Changing the side chains of a minibinder against a restriction endonuclease subunit

The target, restriction endonuclease subunit R from Flavobacteriales: MDSPMPSLKWPAAPLQTRQPDKGKMEVLCLARKKWVVLEPEEWVRQHVIHHLNAVLGYPLGCMSVEHQLTLNGMSRRADIVAFTPDGTPRILVECKAPNVALNQDAVSQAARYNLVLQVPVLLVTNGLKHAAFGLDDQGHASPLAQLPTCPGL

The starting binder, 72 residues long: MIKYFGYELTEEEYAYELLYKYAKAGKELRAKMSNEEANEKAFNMTDEELKKMADEVRERLAKEGKLLLEKN

A model of the two together, with the target as the first chain:
Amino acid sequence: MDSPMPSLKWPAAPLQTRQPDKGKMEVLCLARKKWVVLEPEEWVRQHVIHHLNAVLGYPLGCMSVEHQLTLNGMSRRADIVAFTPDGTPRILVECKAPNVALNQDAVSQAARYNLVLQVPVLLVTNGLKHAAFGLDDQGHASPLAQLPTCPGL
Amino acid sequence: MIKYFGYELTEEEYAYELLYKYAKAGKELRAKMSNEEANEKAFNMTDEELKKMADEVRERLAKEGKLLLEKN
Repeated sequence: MDSPMPSLKWPAAPLQTRQPDKGKMEVLCLARKKWVVLEPEEWVRQHVIHHLNAVLGYPLGCMSVEHQLTLNGMSRRADIVAFTPDGTPRILVECKAPNVALNQDAVSQAARYNLVLQVPVLLVTNGLKHAAFGLDDQGHASPLAQLPTCPGL
Repeated sequence: MIKYFGYELTEEEYAYELLYKYAKAGKELRAKMSNEEANEKAFNMTDEELKKMADEVRERLAKEGKLLLEKN
């Protein structure tokens, strides 16, 4: 019955939703192990989490959602960081609602995080469009056609 | 379509060019200082300062014919 969420270009994910008697629609986030309000950006985020886990093999316990960095008393938050099982950050994702263009503002949020984290793969997506970018160990940057699978599984 | 240095780009092509300029800006920043200094600067810059730093790199790349879309 919940049809307000837009169709995405990501494969459908078998998400669990609920409607509390006196509240907004919620979706179960398996990575955070809690129900969260289902808004358009969260819809995109949950599809990405599913893809990372079910398709690319990153364990749910190796994902940090709303990942926080603190430096000099300031705090910044990346949307998703997927780690390899040894604790090394592998993919950083910035999710936007489907009606948000992948523009300067959207990209700059993710780019700043990667200046600090130096995660080798960066993805920016609104669920309809996306750009994936790799940075190798020599600092060479290139677009990626696909995201890497989780190593060592 | 989005206009960018005389090219017309799809939204995805534009996002790739933006990511590329920021990646190059980050590499240049880290070449000039320690990792700790680079982290602090990147963390503390305003969005406008970050954009300006990346735009300066992009303009240099454009003058040298080294934009991402020019390497295809």

The site spanned a target helix bearing Q104, V107, A111, R112 and L115, strands bearing L122, A131 and F133, and a stretch from L69 to R76. All structures and gains or losses in binding here were computed, not measured. Each trial changed the best binder so far, called the incumbent, and was compared with it.

Trial 1 combined E12R, Y22L and F43K, and was predicted to bind worse. In the binder's first helix, E12 had met target K129 and H130, while Y22 lay along the target helix. F43, in the second, had covered target L69 to L71. No reliable pose emerged, but arginine beside K129 may have been repelled.

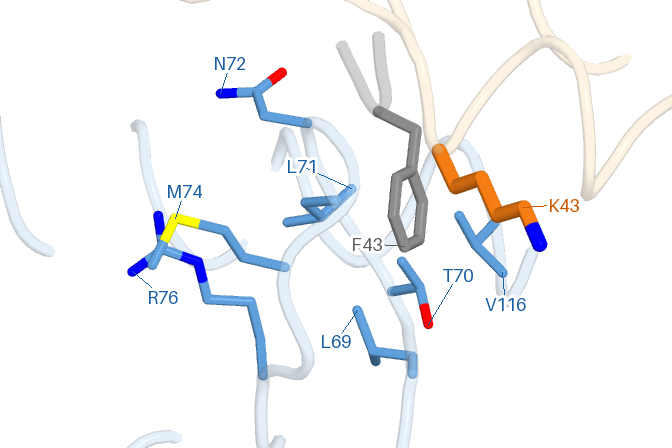
F43K near target L69, L71 and R76, with the old side chain gray, the new one orange and target residues blue. Each close-up shows one of several predicted models, with close polar atoms joined by dashes; some don't hold up in repeat predictions, and the text doesn't count them.

Trial 2, with L18Y, F43Y and K51R, also came out behind in the prediction. Binder L18 and K51 had both touched target Q104. Each replacement was larger, so crowding was possible, although the variant could not be placed with confidence.

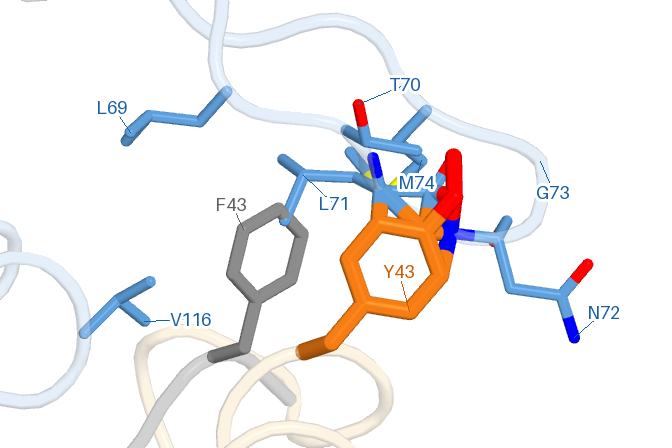
F43Y beside target L69, L71, N72 and M74.

Trial 3 made K27E, E40R and L50V, which together were expected to reduce affinity sharply. The charge reversals affected contacts with target G139 and N72. Valine shortened a third-helix side chain that had rested on target R112. An uncertain pose left the cause open.

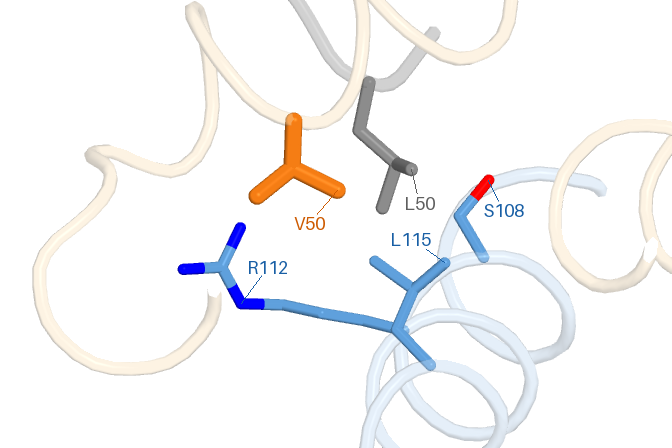
L50V with target S108, R112 and L115.

Trial 4 introduced L19V, F43M and K51R, leaving predicted affinity about unchanged. Binder L19 had touched target V107, L122, A131 and F133; valine kept only F133. M43 rested on target V116, R51 had no steady partner, and hydrogen bonds disappeared elsewhere. The contacts did not explain the tie, and the incumbent stayed.

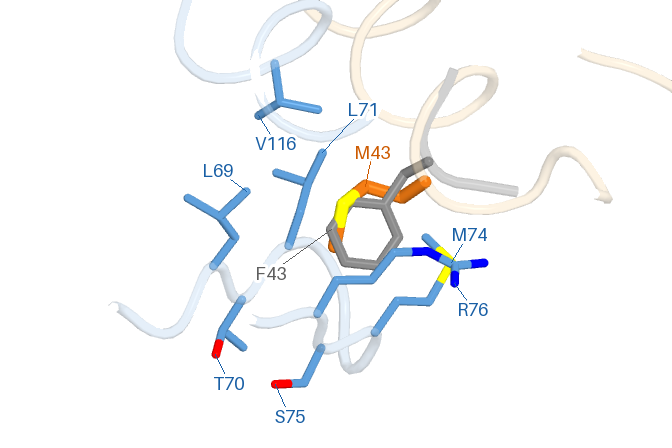
F43M with target L71, M74, R76 and V116.

In trial 5, E12Q, Y22A and N39S were predicted to weaken binding. Binder E12 lost its charge near target K129, N39 shrank beside target V116, and alanine removed the ring that had covered target V107, S108 and A111. Lost packing was plausible, but the pose was unresolved.

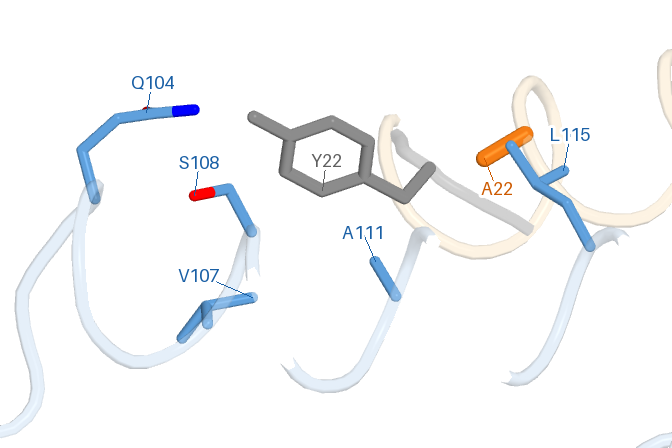
Y22A laid onto the earlier pose, near target Q104, V107 and A111.

Trial 6 brought L19I, A42V and L50K, and fell far behind in the prediction. Isoleucine and valine branch close to the backbone and suit helices less well than the residues they replaced, while lysine put a positive charge where leucine had touched target R112. No dependable structure was available to separate these possibilities.

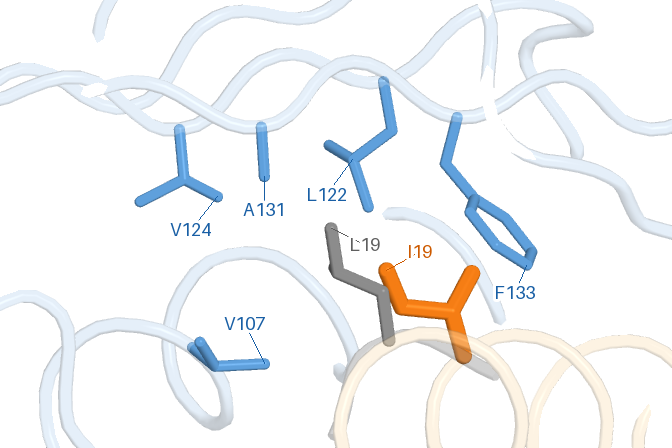
L19I laid onto the earlier pose, among target V107, L122 and F133.

Trial 7, carrying Y16L, R30K and F43L, was predicted to bind much worse. Binder Y16 had lain across target A131 to F133, and R30 had hydrogen-bonded to target Q118 and the L115 backbone. Lysine's shorter reach may have mattered, though the binder's placement was uncertain.

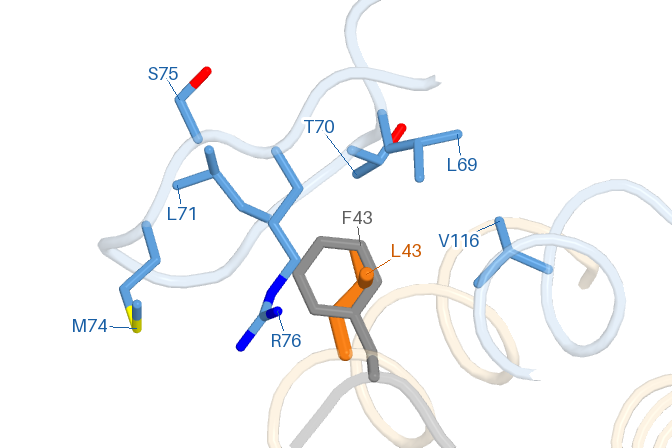
F43L near target L69, L71, M74 and R76.

For trial 8, Y22F, N39M and N44I were expected to reduce affinity greatly. Phenylalanine lacked the hydroxyl with which binder Y22 could bond to target Q104. Both second-helix asparagines became hydrophobic, near target V116 and N72 respectively. Without a convincing pose, none could be singled out.

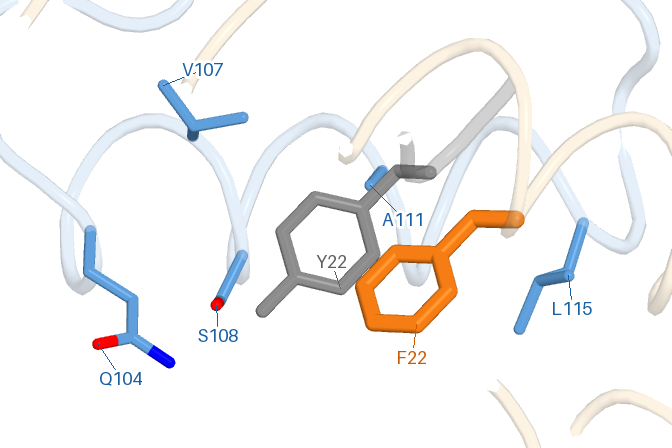
Y22F beside target Q104, V107, S108 and A111.

Trial 9 joined Y16N, K27Q and N35S, and came out ahead in the prediction. Binder N16 kept contact with target P143 but gave up tyrosine's other packing and hydrogen bonds. Where K27 had only touched target G139, glutamine hydrogen-bonded to its backbone. S35 lost a marginal contact with target Q118, and binder E12 gained packing on target H130. The new bond may have helped, but the contacts explained the gain only partly. All three changes passed into the new incumbent.

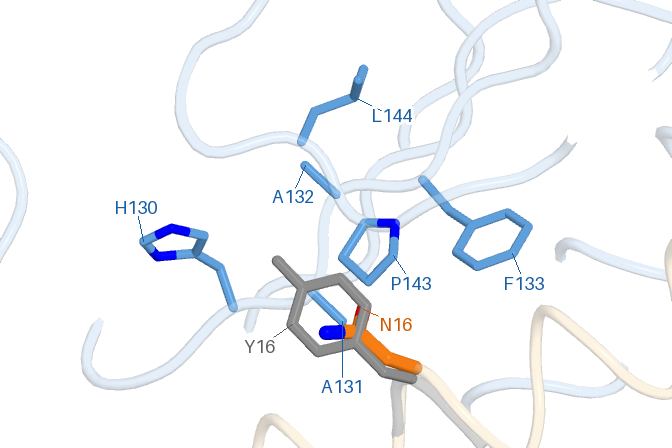
Y16N with target A131, A132, F133 and P143.

Trial 10 applied N16V, F43Y and M45D to that design, and was predicted to bind far worse. Binder M45, in the loop after the second helix, had bonded to target R112 through its backbone, so aspartate's charge was not needed for that link. The modelled pose was too doubtful to assign a cause.

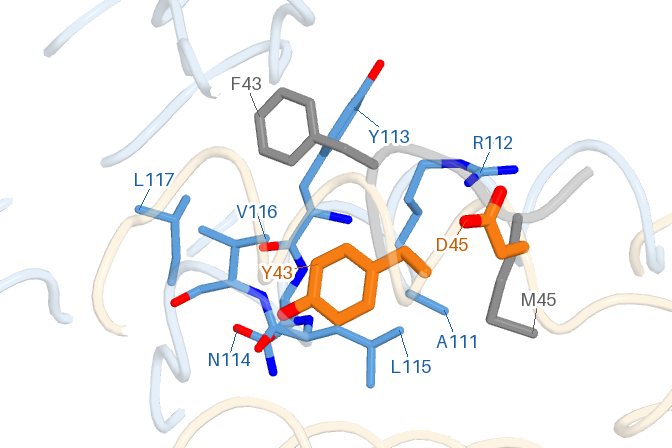
F43Y and M45D laid onto the earlier pose, near target R112, L115 and V116.

In trial 11, M45N, L68R and K71L were expected to lower affinity substantially. Binder N45 preserved the backbone bond to target R112, and R68, in the binder's tail, still touched target P143. Binder position 71 lost only a glancing contact with target A141. These small differences did not account for the result.

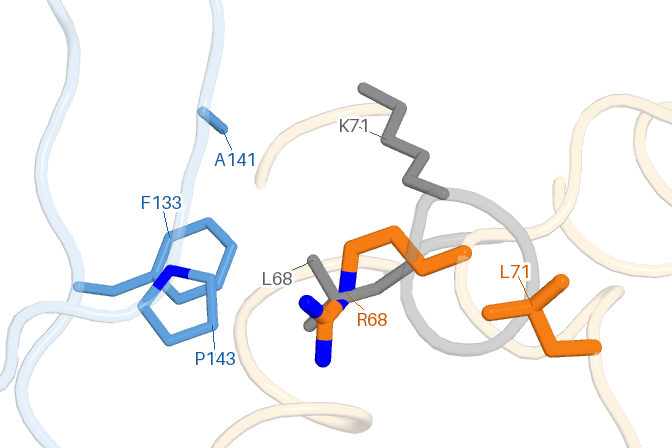
L68R and K71L near target F133, A141 and P143.

Trial 12 tested Y22L, Q27I and F43K, and trailed the incumbent badly in the prediction. Isoleucine had no amide to bond with target G139, and the aromatic rings facing target V107 and L71 were both gone. Any of these might have contributed, as no trustworthy pose was found.

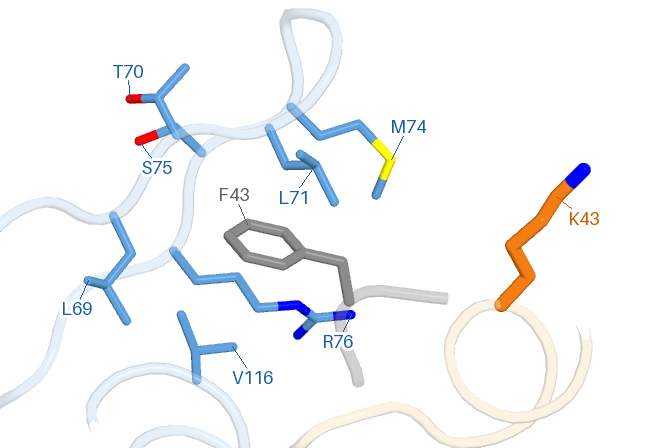
F43K laid onto the earlier pose, near target L71, M74 and R76.

Trial 13, with L18K, M45W and K71F, was predicted to bind much worse. It put a charge where binder L18 had packed on target N103, Q104 and V107, and bulky rings in two loops. Burying lysine against valine could have been costly, but the pose was undetermined.

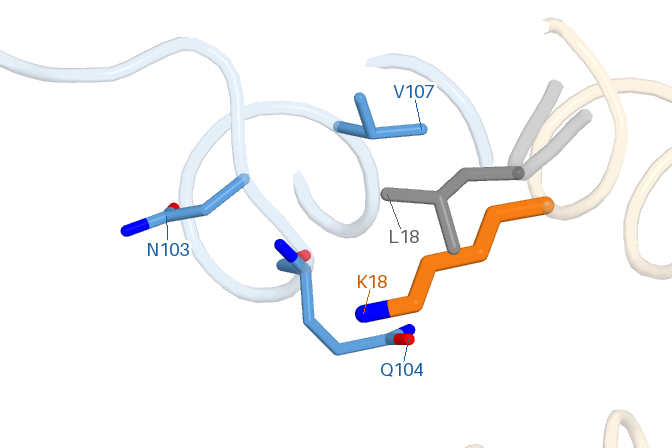
L18K laid onto the earlier pose, beside target N103, Q104 and V107.

Trial 14 combined A15F, L19V and L50N, and was expected to reduce affinity. Binder F15 packed on target L102, V107, V124, H130 and A131, a patch alanine had only grazed. N50 traded packing on target R112 for hydrogen bonds to S108. However, V19 no longer reached target L122, and binder E11 lost its hold on target A101 and L102. The large ring may have displaced that end of the helix.

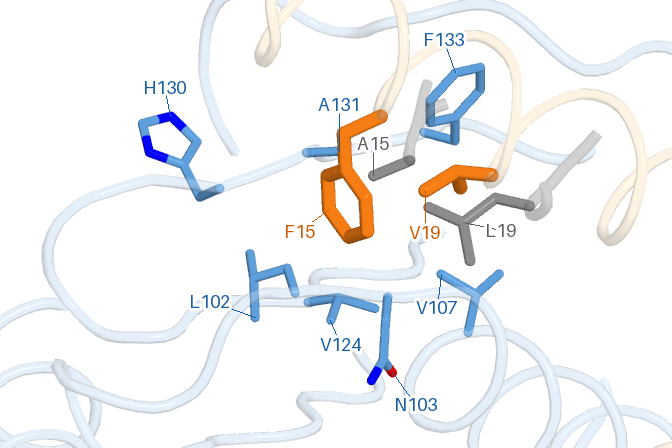
L19V and A15F with target L102, V107, V124 and A131.

Trial 15 made E12K, F43K and G65E, and came out far behind in the prediction. The binder adopted a different pose, with no steady target contact at any changed position. The lysines may have clashed in charge with target K129 and R76, which had neighbored binder E12 and F43.

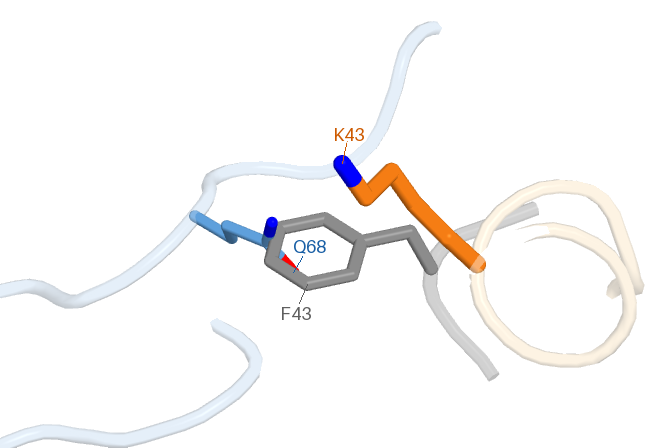
F43K near target Q68, with the old binder laid onto the new pose.

Trial 16 introduced L29M, L50F and V57A, and was expected to enhance affinity greatly. Binder L50 had packed only on target R112, whereas phenylalanine also reached A111 and L115. M29 gained contact with target L115, as did binder M45, while A57 remained off the interface. Binder F43 formed a backbone hydrogen bond with target N72, and Q27 lost its bond to target G139. A hydrophobic cluster around target L115 plausibly drove the gain, although no change was tested alone. This variant became the incumbent.

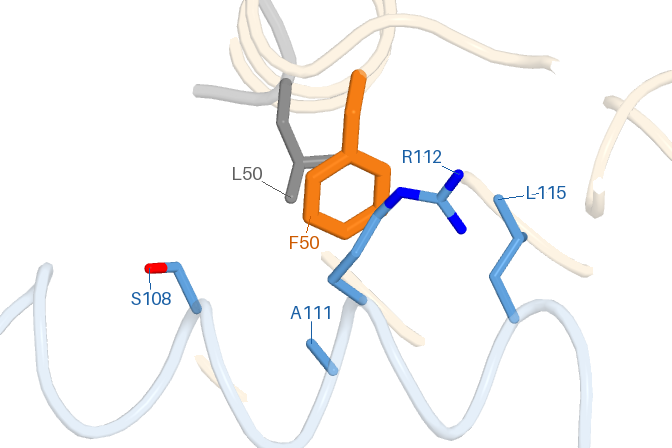
L50F against target S108, A111, R112 and L115.

The best design overall carried Y16N, K27Q, L29M, N35S, L50F and V57A. It had a confidently modelled interface and was predicted to bind far better than the start.

Its sequence: MIKYFGYELTEEEYANELLYKYAKAGQEMRAKMSSEEANEKAFNMTDEEFKKMADEARERLAKEGKLLLEKN

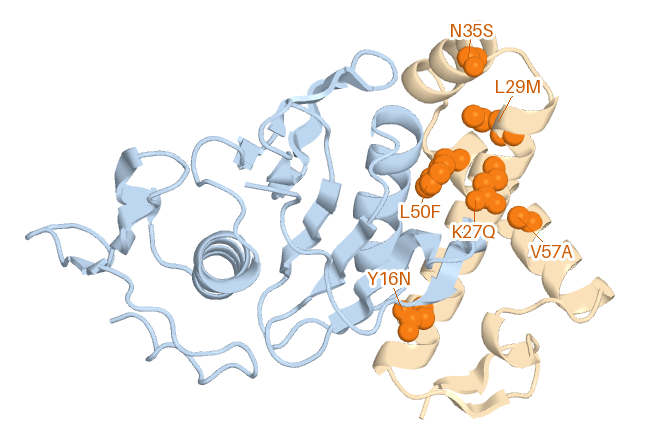
The final complex, with the target pale blue, the binder pale orange and side chains that differ from the start as orange spheres.

For this target, the predictions favor hydrophobic cover around its L115, supplied by binder M29, M45 and an aromatic F50. They favor keeping binder L18, L19, Y20 and Y22 over target V107, L122 and F133, with F43 beside target V116. Polar support came from binder E11 and E12 near target K129, K21 at target Q104, R30 at the target's L115 backbone, and D47, which ended up paired with target R76. The binder backbone at 42 and 45 held target R112, and a small amide sufficed at binder position 16.

The predictions discourage positive charge at binder positions 12 and 43, replacing Y22, and small or polar residues at 50. Because changes always came in groups, these are tendencies rather than isolated effects. Added packing, as with F15, was not enough for a predicted gain when other contacts gave way.